Engineer: The target is a PEP-CTERM protein-sorting domain-containing protein from Nostocales: MLNATAIKQKIQKVMVFGFLSLSSFTIVTPSLAASLDFSIWEKSGDVVAVPNQATLTNALADGSDDTNNYNISSSDPTYINDLETFLALNPGDLGFDASEGSAIKTALNVLAGDVFSFDYSFSTYDTFSNDRAFIKISNSVIPLAGTSPFSYTFATSGIYNIGIGILDVDDTVGSSILSLTNASLTNANSQSVPEPLTILGSILVGGFGIALKKKHIKKI

The starting binder is a nanobody: QVKLEESGGGLVQAGRSLRLSCAASEHTFSLYSLGWFRQAPGKERESVAVIRVSRDRTSYADSVKGRFTISRDNAKKTLYLQMNSLKPEDTAVYYCAAQDESNPFNPSWGQGTQVTVSS

The predicted pose of the binder on its target:
Amino acid sequence: MLNATAIKQKIQKVMVFGFLSLSSFTIVTPSLAASLDFSIWEKSGDVVAVPNQATLTNALADGSDDTNNYNISSSDPTYINDLETFLALNPGDLGFDASEGSAIKTALNVLAGDVFSFDYSFSTYDTFSNDRAFIKISNSVIPLAGTSPFSYTFATSGIYNIGIGILDVDDTVGSSILSLTNASLTNANSQSVPEPLTILGSILVGGFGIALKKKHIKKI
Amino acid sequence: QVKLEESGGGLVQAGRSLRLSCAASEHTFSLYSLGWFRQAPGKERESVAVIRVSRDRTSYADSVKGRFTISRDNAKKTLYLQMNSLKPEDTAVYYCAAQDESNPFNPSWGQGTQVTVSS
């Protein structure tokens, strides 16, 4: 339920008669974050996506490429040329030693200063694998090999094409898996201040009267 | 990064052969995955052949398998493409590329050499 929606604001108040400063609330301008829904992203290869999680593998559907079949969707990974086409990349942009992979994509309509972020976990089941995970933002491809979470701030407003994926490099033996969670877009200029007065009104007039008993009005 | 320069292109009749060369500027040439790409007029650039740093494993586009051979000479820092049984559809600008394994999304590219196959 969102009744407790982001009531995270302090209100510059008028006292009653003055009750205006009775809310010694500091106005906190919260960053408004919108959770992104992976289940509506387009996908290619071996992908299962639900709203708060996407899982991508480079495992063959018949299990012939490893001791344990880690394929999750019954779809084979996509050959690299078709994957680059799916992502609107030029041939070789995903590394020309890659043979196949899986990916998801979406378009984000952003304002300058907005921040896109998500958590990720990348694992390979073959110690000799050079498999890799990546994110594509417009024409840039960035490895997902650093510290999770991934975070990117948009310098200019516009529509950005985002792709996230996993690649099989050097051969098709050995599987890797990429898990994505908690994708969000945080608006840099979010001035959406929820109206907390309903909650505040309940406190002040609380039917349990005792709302003003030593209530722990936390200061910030 | 590494500088790459292609040579050996030209006009050739269908059925004949050409050998392309790509000279590189780096002593670490043997640490790169290398490739030949081509772009025909009005088409997207496509992979032709790749020779990987891992055990010199090669792969080829289906359209050139059995006709083209990629090879490298580390002592001369040169990548080659032997193109046999050329067809008019092989007409394109041919590019060599070098990919550092530690930075796989930023390969170095040559400027290209024109190959024209007349029928």

How does it sit?

Analyst: Every structure and outcome here is computed, not measured. Numbering runs sequentially along each chain, without an antibody scheme.

The binder surrounds target loop residue Phe96 with framework Phe37, CDR2 Val50, and CDR3 Ala97, Gln99 and Pro107. Its Phe105, also in CDR3, lies on a largely hydrophobic patch formed mostly by target strands. Its CDR2 arginines, Arg52 and Arg57, reach the target's acidic loop residues Asp97, Asp170 and Asp171.

Engineer: Binder Ala98 grazes target Phe96, while Gln99 rests against target Gly95 and Phe96 and hydrogen-bonds to Asp97 and the Phe96 backbone. What is the verdict on A98P with Q99E: tighter, looser or the same?

Analyst: Far looser, by prediction, with no reliable pose. Proline may distort the base of CDR3, and glutamate may repel target Asp97, but their effects cannot be separated.

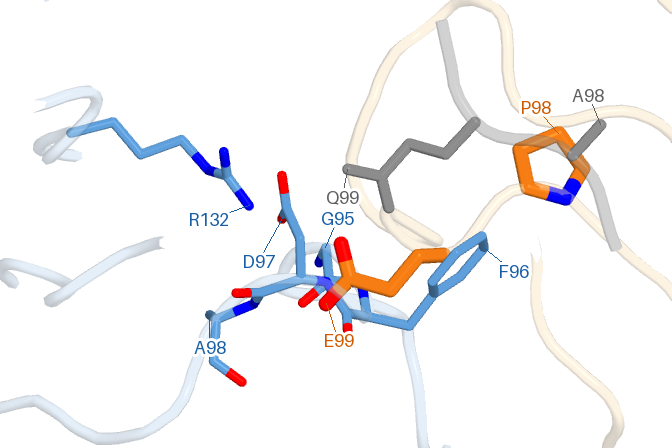
Q99E and A98P are overlaid on the earlier pose near target Phe96 and Asp97, with old side chains gray, new ones orange and target residues blue. Only one of the repeated predictions is pictured each time, with dashes for its possible hydrogen bonds; the discussion ignores those that don't recur across predictions.

Engineer: Were the binder to carry Q99N alone, changing that same hydrogen-bonding glutamine, how would it fare?

Analyst: Likely far worse than the start, and no convincing pose emerges. Asparagine keeps the amide but is one carbon shorter, which suggests that reach matters.

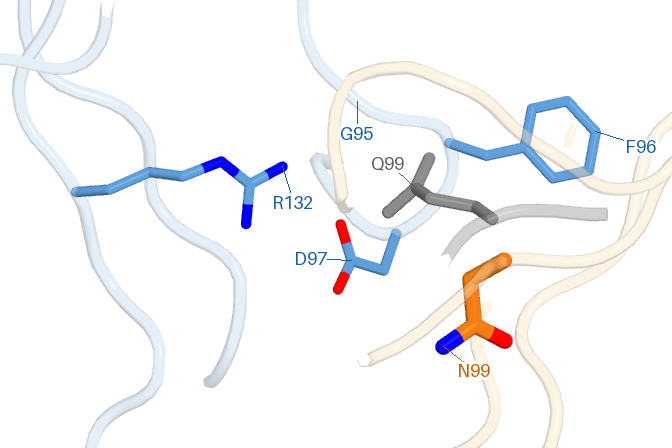
Q99N is shown near target Gly95, Phe96 and Asp97.

Engineer: Take L34D, Q99L and F105M. Besides Gln99, this changes CDR1 Leu34, which brushes target Phe96, and Phe105, which contacts target Leu94, Arg132, Phe134, Val141, Ile142, Pro143 and Leu167. Does the variant keep, gain or lose binding?

Analyst: It is expected to lose heavily, and cannot be placed with confidence. Losing the amide, losing the ring or burying a charge in the nanobody could each be responsible.

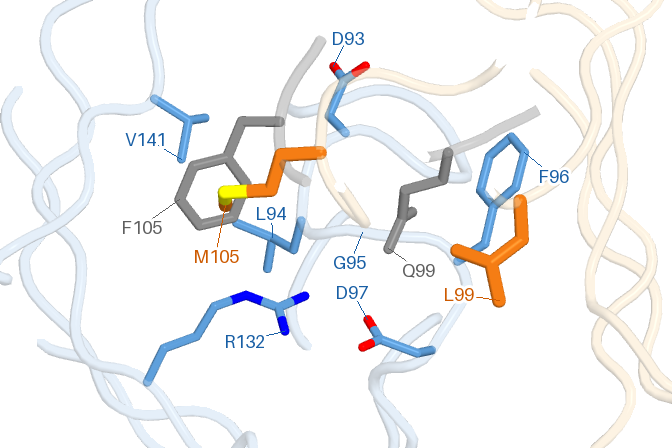
F105M and Q99L are shown with target Leu94, Phe96, Asp97 and Arg132.

Engineer: How do Y32R, R57K and P107I affect recognition? Binder Tyr32, in CDR1, has no stable contact, Arg57 leans on target Asp171, and Pro107 on target Phe96.

Analyst: Predicted recognition improves, making this the best design so far. Arg32 forms a salt bridge with target Asp97, despite lying near the target's positive Arg132. Lys57 pairs with target Asp170. Ile107 and now binder Ser33 touch target Phe96, though Gln99 loses its bond to that backbone. Better charge pairing may explain the gain, but no mutation is isolated.

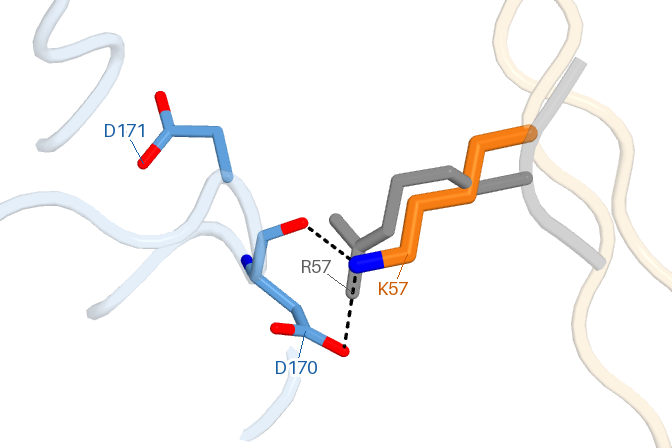
R57K is shown beside target Asp170 and Asp171.

Engineer: True or false: adding V50A, P104T and F105W strengthens binding. Val50 touches target Phe96, Pro104 touches target Arg132, and Phe105 covers the hydrophobic patch.

Analyst: False; predicted binding is much weaker, with no dependable pose. Alanine may leave a gap, threonine may loosen CDR3, or tryptophan may be too bulky.

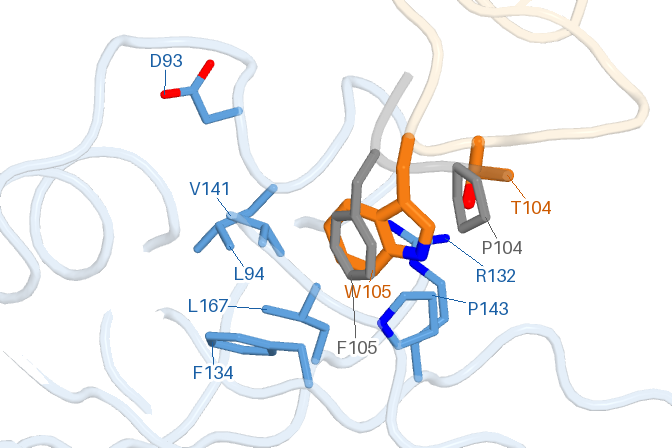
F105W and P104T are shown with target Leu94, Arg132 and Phe134.

Engineer: Binder Ser33, in CDR1, lies against target Phe96. Would S33A be worth keeping?

Analyst: Yes, computed binding improves, and it is carried forward. Ala33 still meets that ring, Gln99 gains a hydrogen bond to the target's Asp97 backbone, and binder Phe37 loses touch with target Gly92. A methyl group probably suits the aromatic neighbour better than a hydroxyl does.

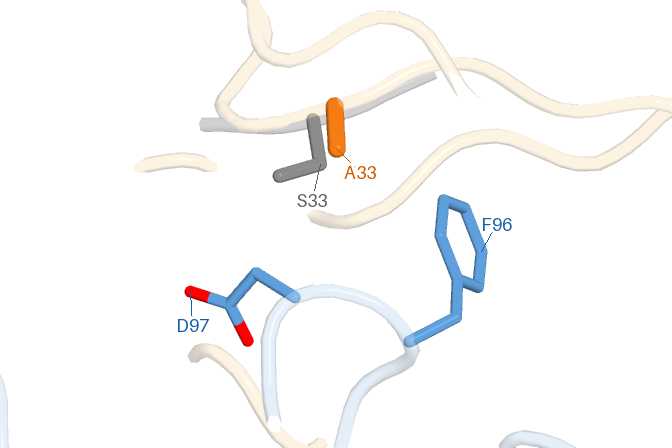
S33A is shown beside target Phe96 and Asp97.

Engineer: Binder Phe105 sits on the hydrophobic patch and Ile107 on target Phe96. Is F105W with I107N tighter, looser or the same?

Analyst: Much looser in the prediction, without a trustworthy pose. Tryptophan may crowd the patch, while asparagine puts a polar group where a hydrophobic contact was.

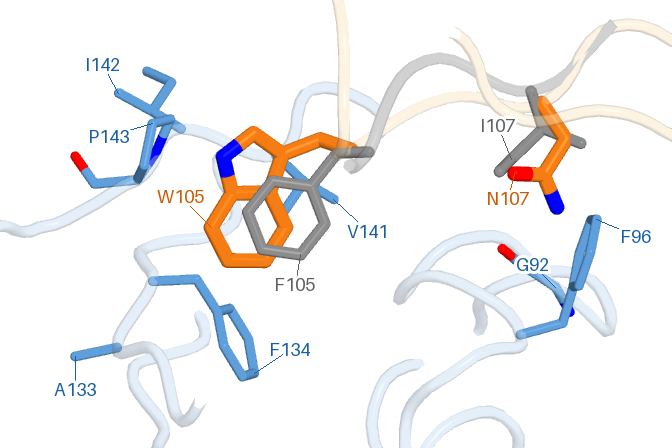
F105W and I107N are overlaid on the earlier pose near target Phe96, Phe134 and Val141.

Engineer: Binder Leu34 only skims target Phe96. How would L34P fare against the best design so far?

Analyst: Likely far worse, and its placement is uncertain. So slight a contact does not explain that. This position usually faces a nanobody's core, so proline may disturb the fold.

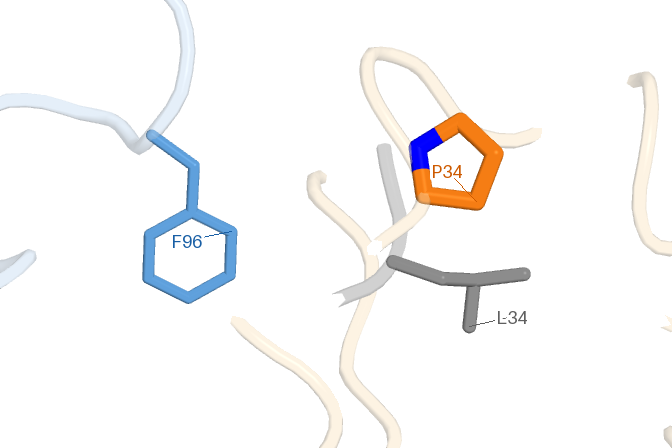
L34P is shown near target Phe96.

Engineer: Binder Ala97 nestles against target Phe96. Should A97W keep, gain or lose binding?

Analyst: It is predicted to lose binding. Trp97 reaches target Phe96 and Asp97, but the pose shifts. Binder Arg52 and Phe105 pick up target Asp171 and Ile142, respectively, while the binder loses Arg32's salt bridge, Ala33's ring contact and Arg45's hydrogen bond to the target's Pro91 backbone. There seems to be too little room for tryptophan.

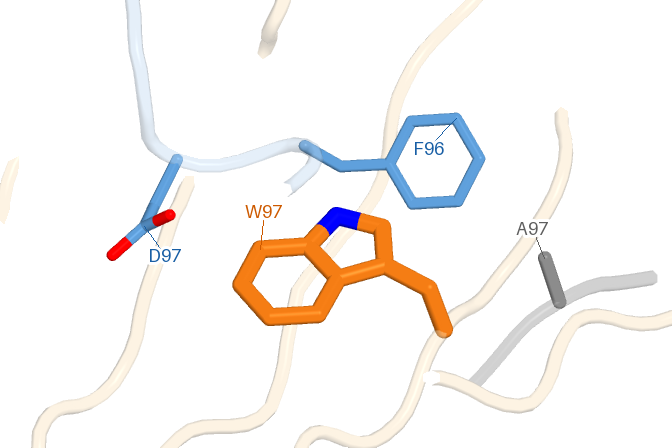
A97W is shown with target Phe96 and Asp97.

Engineer: What do T28L and R52L do to recognition? Binder Thr28, in CDR1, makes no lasting contact. Arg52 lies against target Asp97, bonds to its backbone and forms a salt bridge with target Asp170.

Analyst: Modelled recognition improves, and both mutations are kept. Leu28 has no stable contact either, and Leu52 retains only the packing against target Asp97. Binder Phe37 regains target Gly92, and CDR2 Arg55 now meets target Asp171. Leucine at 52 may let its neighbours settle better, though the pair shares the credit.

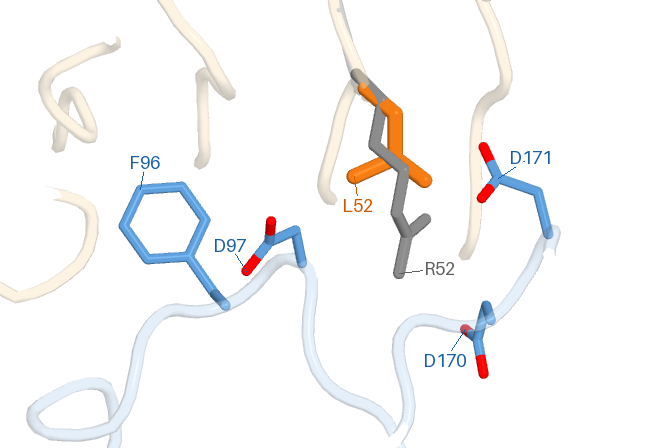
R52L is shown with target Asp97, Asp170 and Asp171.

Engineer: True or false: Q99Y with I107L strengthens binding. Both old residues touch target Phe96, and Gln99 also hydrogen-bonds to target Asp97.

Analyst: False; computed binding falls sharply, leaving no credible pose. Tyrosine probably cannot reproduce glutamine's bonding geometry, although Leu107 may contribute.

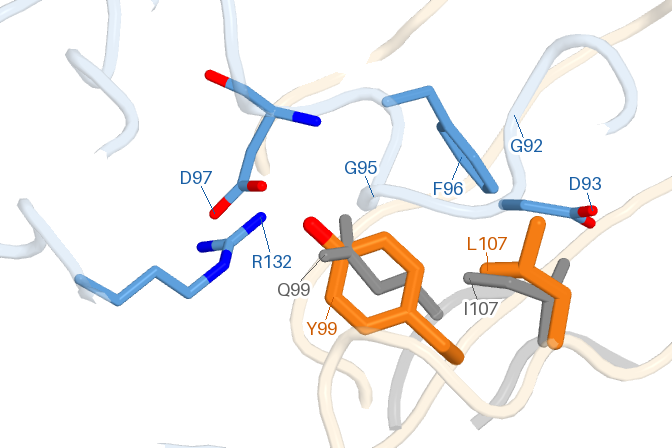
Q99Y and I107L are overlaid on the earlier pose near target Gly95, Phe96 and Asp97.

Engineer: Binder Leu52 rests on target Asp97. Would L52N be worth adopting?

Analyst: No, predicted binding declines. Asn52 scarcely reaches that aspartate, suggesting that packing matters more here than offering a polar group.

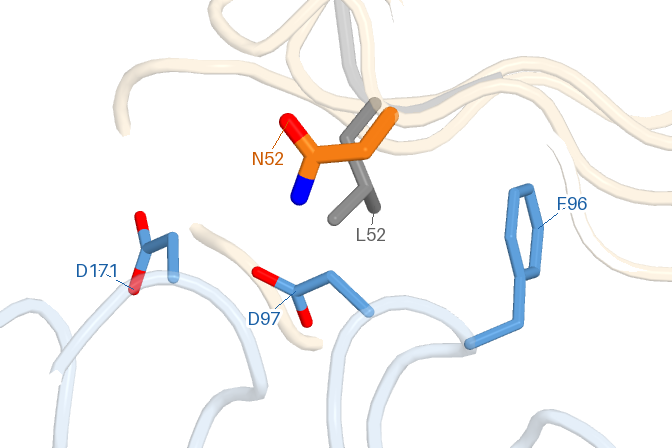
L52N is shown with target Phe96, Asp97 and Asp171.

Engineer: Binder Arg32 pairs with target Asp97 near target Arg132, and Val50 contacts target Phe96. Is R32W with V50A tighter, looser or the same?

Analyst: Far looser, as modelled. Trp32 hydrogen-bonds to target Asp97 and touches target Asn130, but the salt bridge is gone, and Ala50 hardly reaches target Phe96. Binder Arg55 and Gln99 also lose their bonds to the target backbone. Lost charge pairing and thinner packing are both plausible causes.

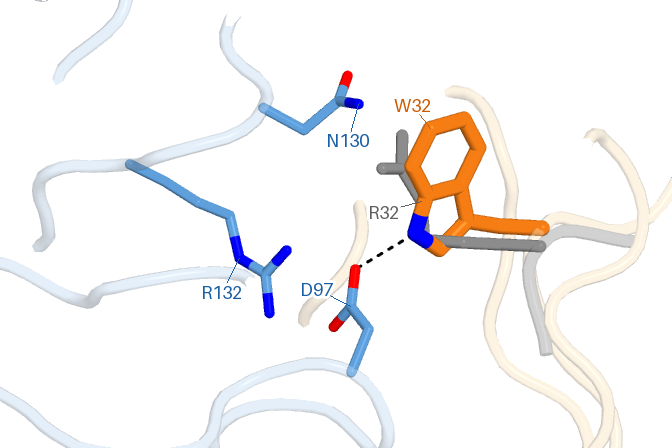
R32W is shown with target Asp97, Asn130 and Arg132.

Engineer: Binder Ala33 touches target Phe96, while CDR3 Asn106 has no consistent partner. How would A33S with N106S fare?

Analyst: Likely worse than the best design so far. Ser33 keeps the ring contact and Ser106 gains no partner, but Gln99 loses its bond to the target's Asp97 backbone. This mirrors S33A and points toward position 33, without clearing N106S.

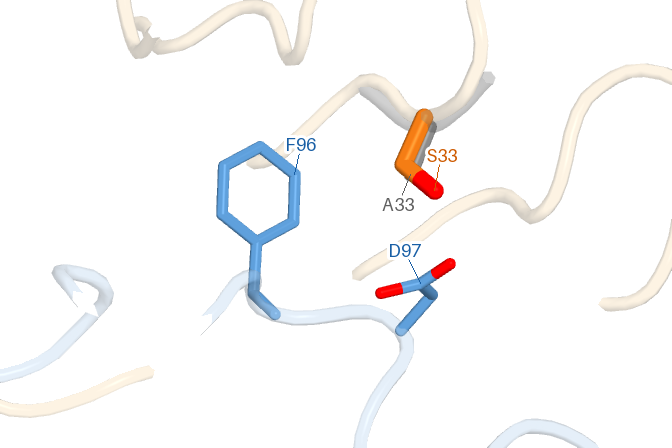
A33S is shown beside target Phe96 and Asp97.

Engineer: Binder Leu34 grazes target Phe96, and Phe105 occupies the hydrophobic patch. Does L34I with F105W keep, gain or lose binding?

Analyst: It is expected to lose a great deal. Both new residues keep the old contacts, and binder Arg45 gains a salt bridge with target Asp93, while binder Val50 comes away from target Phe96. The contacts hardly explain so large a drop; strain from either mutation is possible.

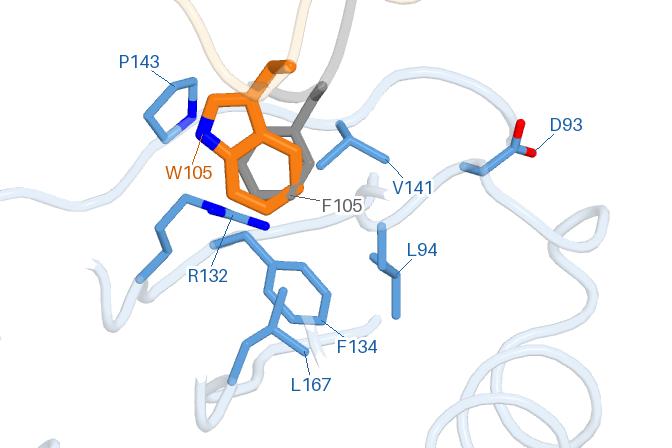
F105W is shown among target Leu94, Arg132, Phe134, Val141, Pro143 and Leu167.

Engineer: Binder Lys57 now only brushes target Asp170. How does K57S affect recognition?

Analyst: Predicted recognition is essentially the same, so lysine stays. Ser57 makes no stable contact, and binder Arg55 loses its packing and backbone bond with target Asp171. This edge of the interface appears tolerant.

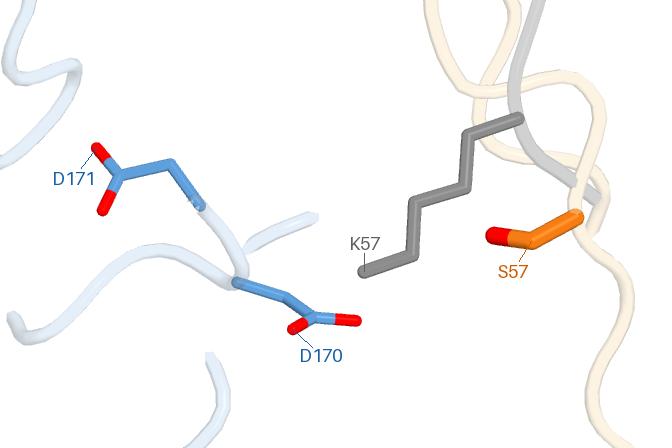
K57S is shown near target Asp170 and Asp171.

Engineer: Binder Pro104 leans on target Arg132. True or false: P104N strengthens binding.

Analyst: False; computed binding is essentially unchanged, so proline stays. Asn104 keeps that contact and adds a hydrogen bond to it. Binder Arg32 gains target Asn130, while Arg55 loses its bond to the target's Asp171 backbone. The gains and losses may cancel.

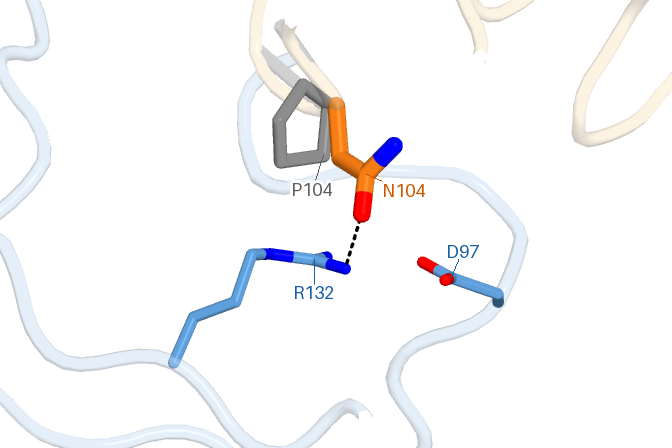
P104N is shown with target Asp97 and Arg132.

Engineer: Which design is best overall?

Analyst: The one carrying T28L, Y32R, S33A, R52L, R57K and P107I. It is predicted to bind far better than the start, with moderate confidence in its interface: QVKLEESGGGLVQAGRSLRLSCAASEHLFSLRALGWFRQAPGKERESVAVILVSRDKTSYADSVKGRFTISRDNAKKTLYLQMNSLKPEDTAVYYCAAQDESNPFNISWGQGTQVTVSS

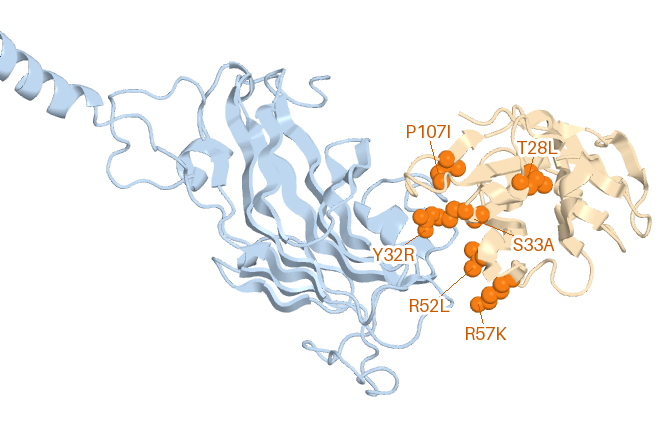
The final complex shows the target in pale blue and the binder in pale orange, with side chains that differ from the start as orange spheres.

Engineer: What does this target want from a binder?

Analyst: The predictions favor a snug hydrophobic pocket around target Phe96, with small alanines at binder positions 33 and 97 alongside Phe37, Val50 and Ile107. At target Asp97, they favor Gln99's long amide, Leu52's packing and probably Arg32's positive charge. On the hydrophobic patch they favor binder Phe105, although it is only ever replaced alongside other mutations. Binder positions 57 and 104 look more forgiving.

They argue against shortening Gln99, or placing tryptophan at 97, proline at 34 or asparagine at 52. Variants that shrink Val50 or otherwise replace Leu34, Gln99 or Phe105 also fare badly, with the blame less certain. Preserving the fit around target Phe96 and Asp97 appears to matter more than adding bonds at the edge.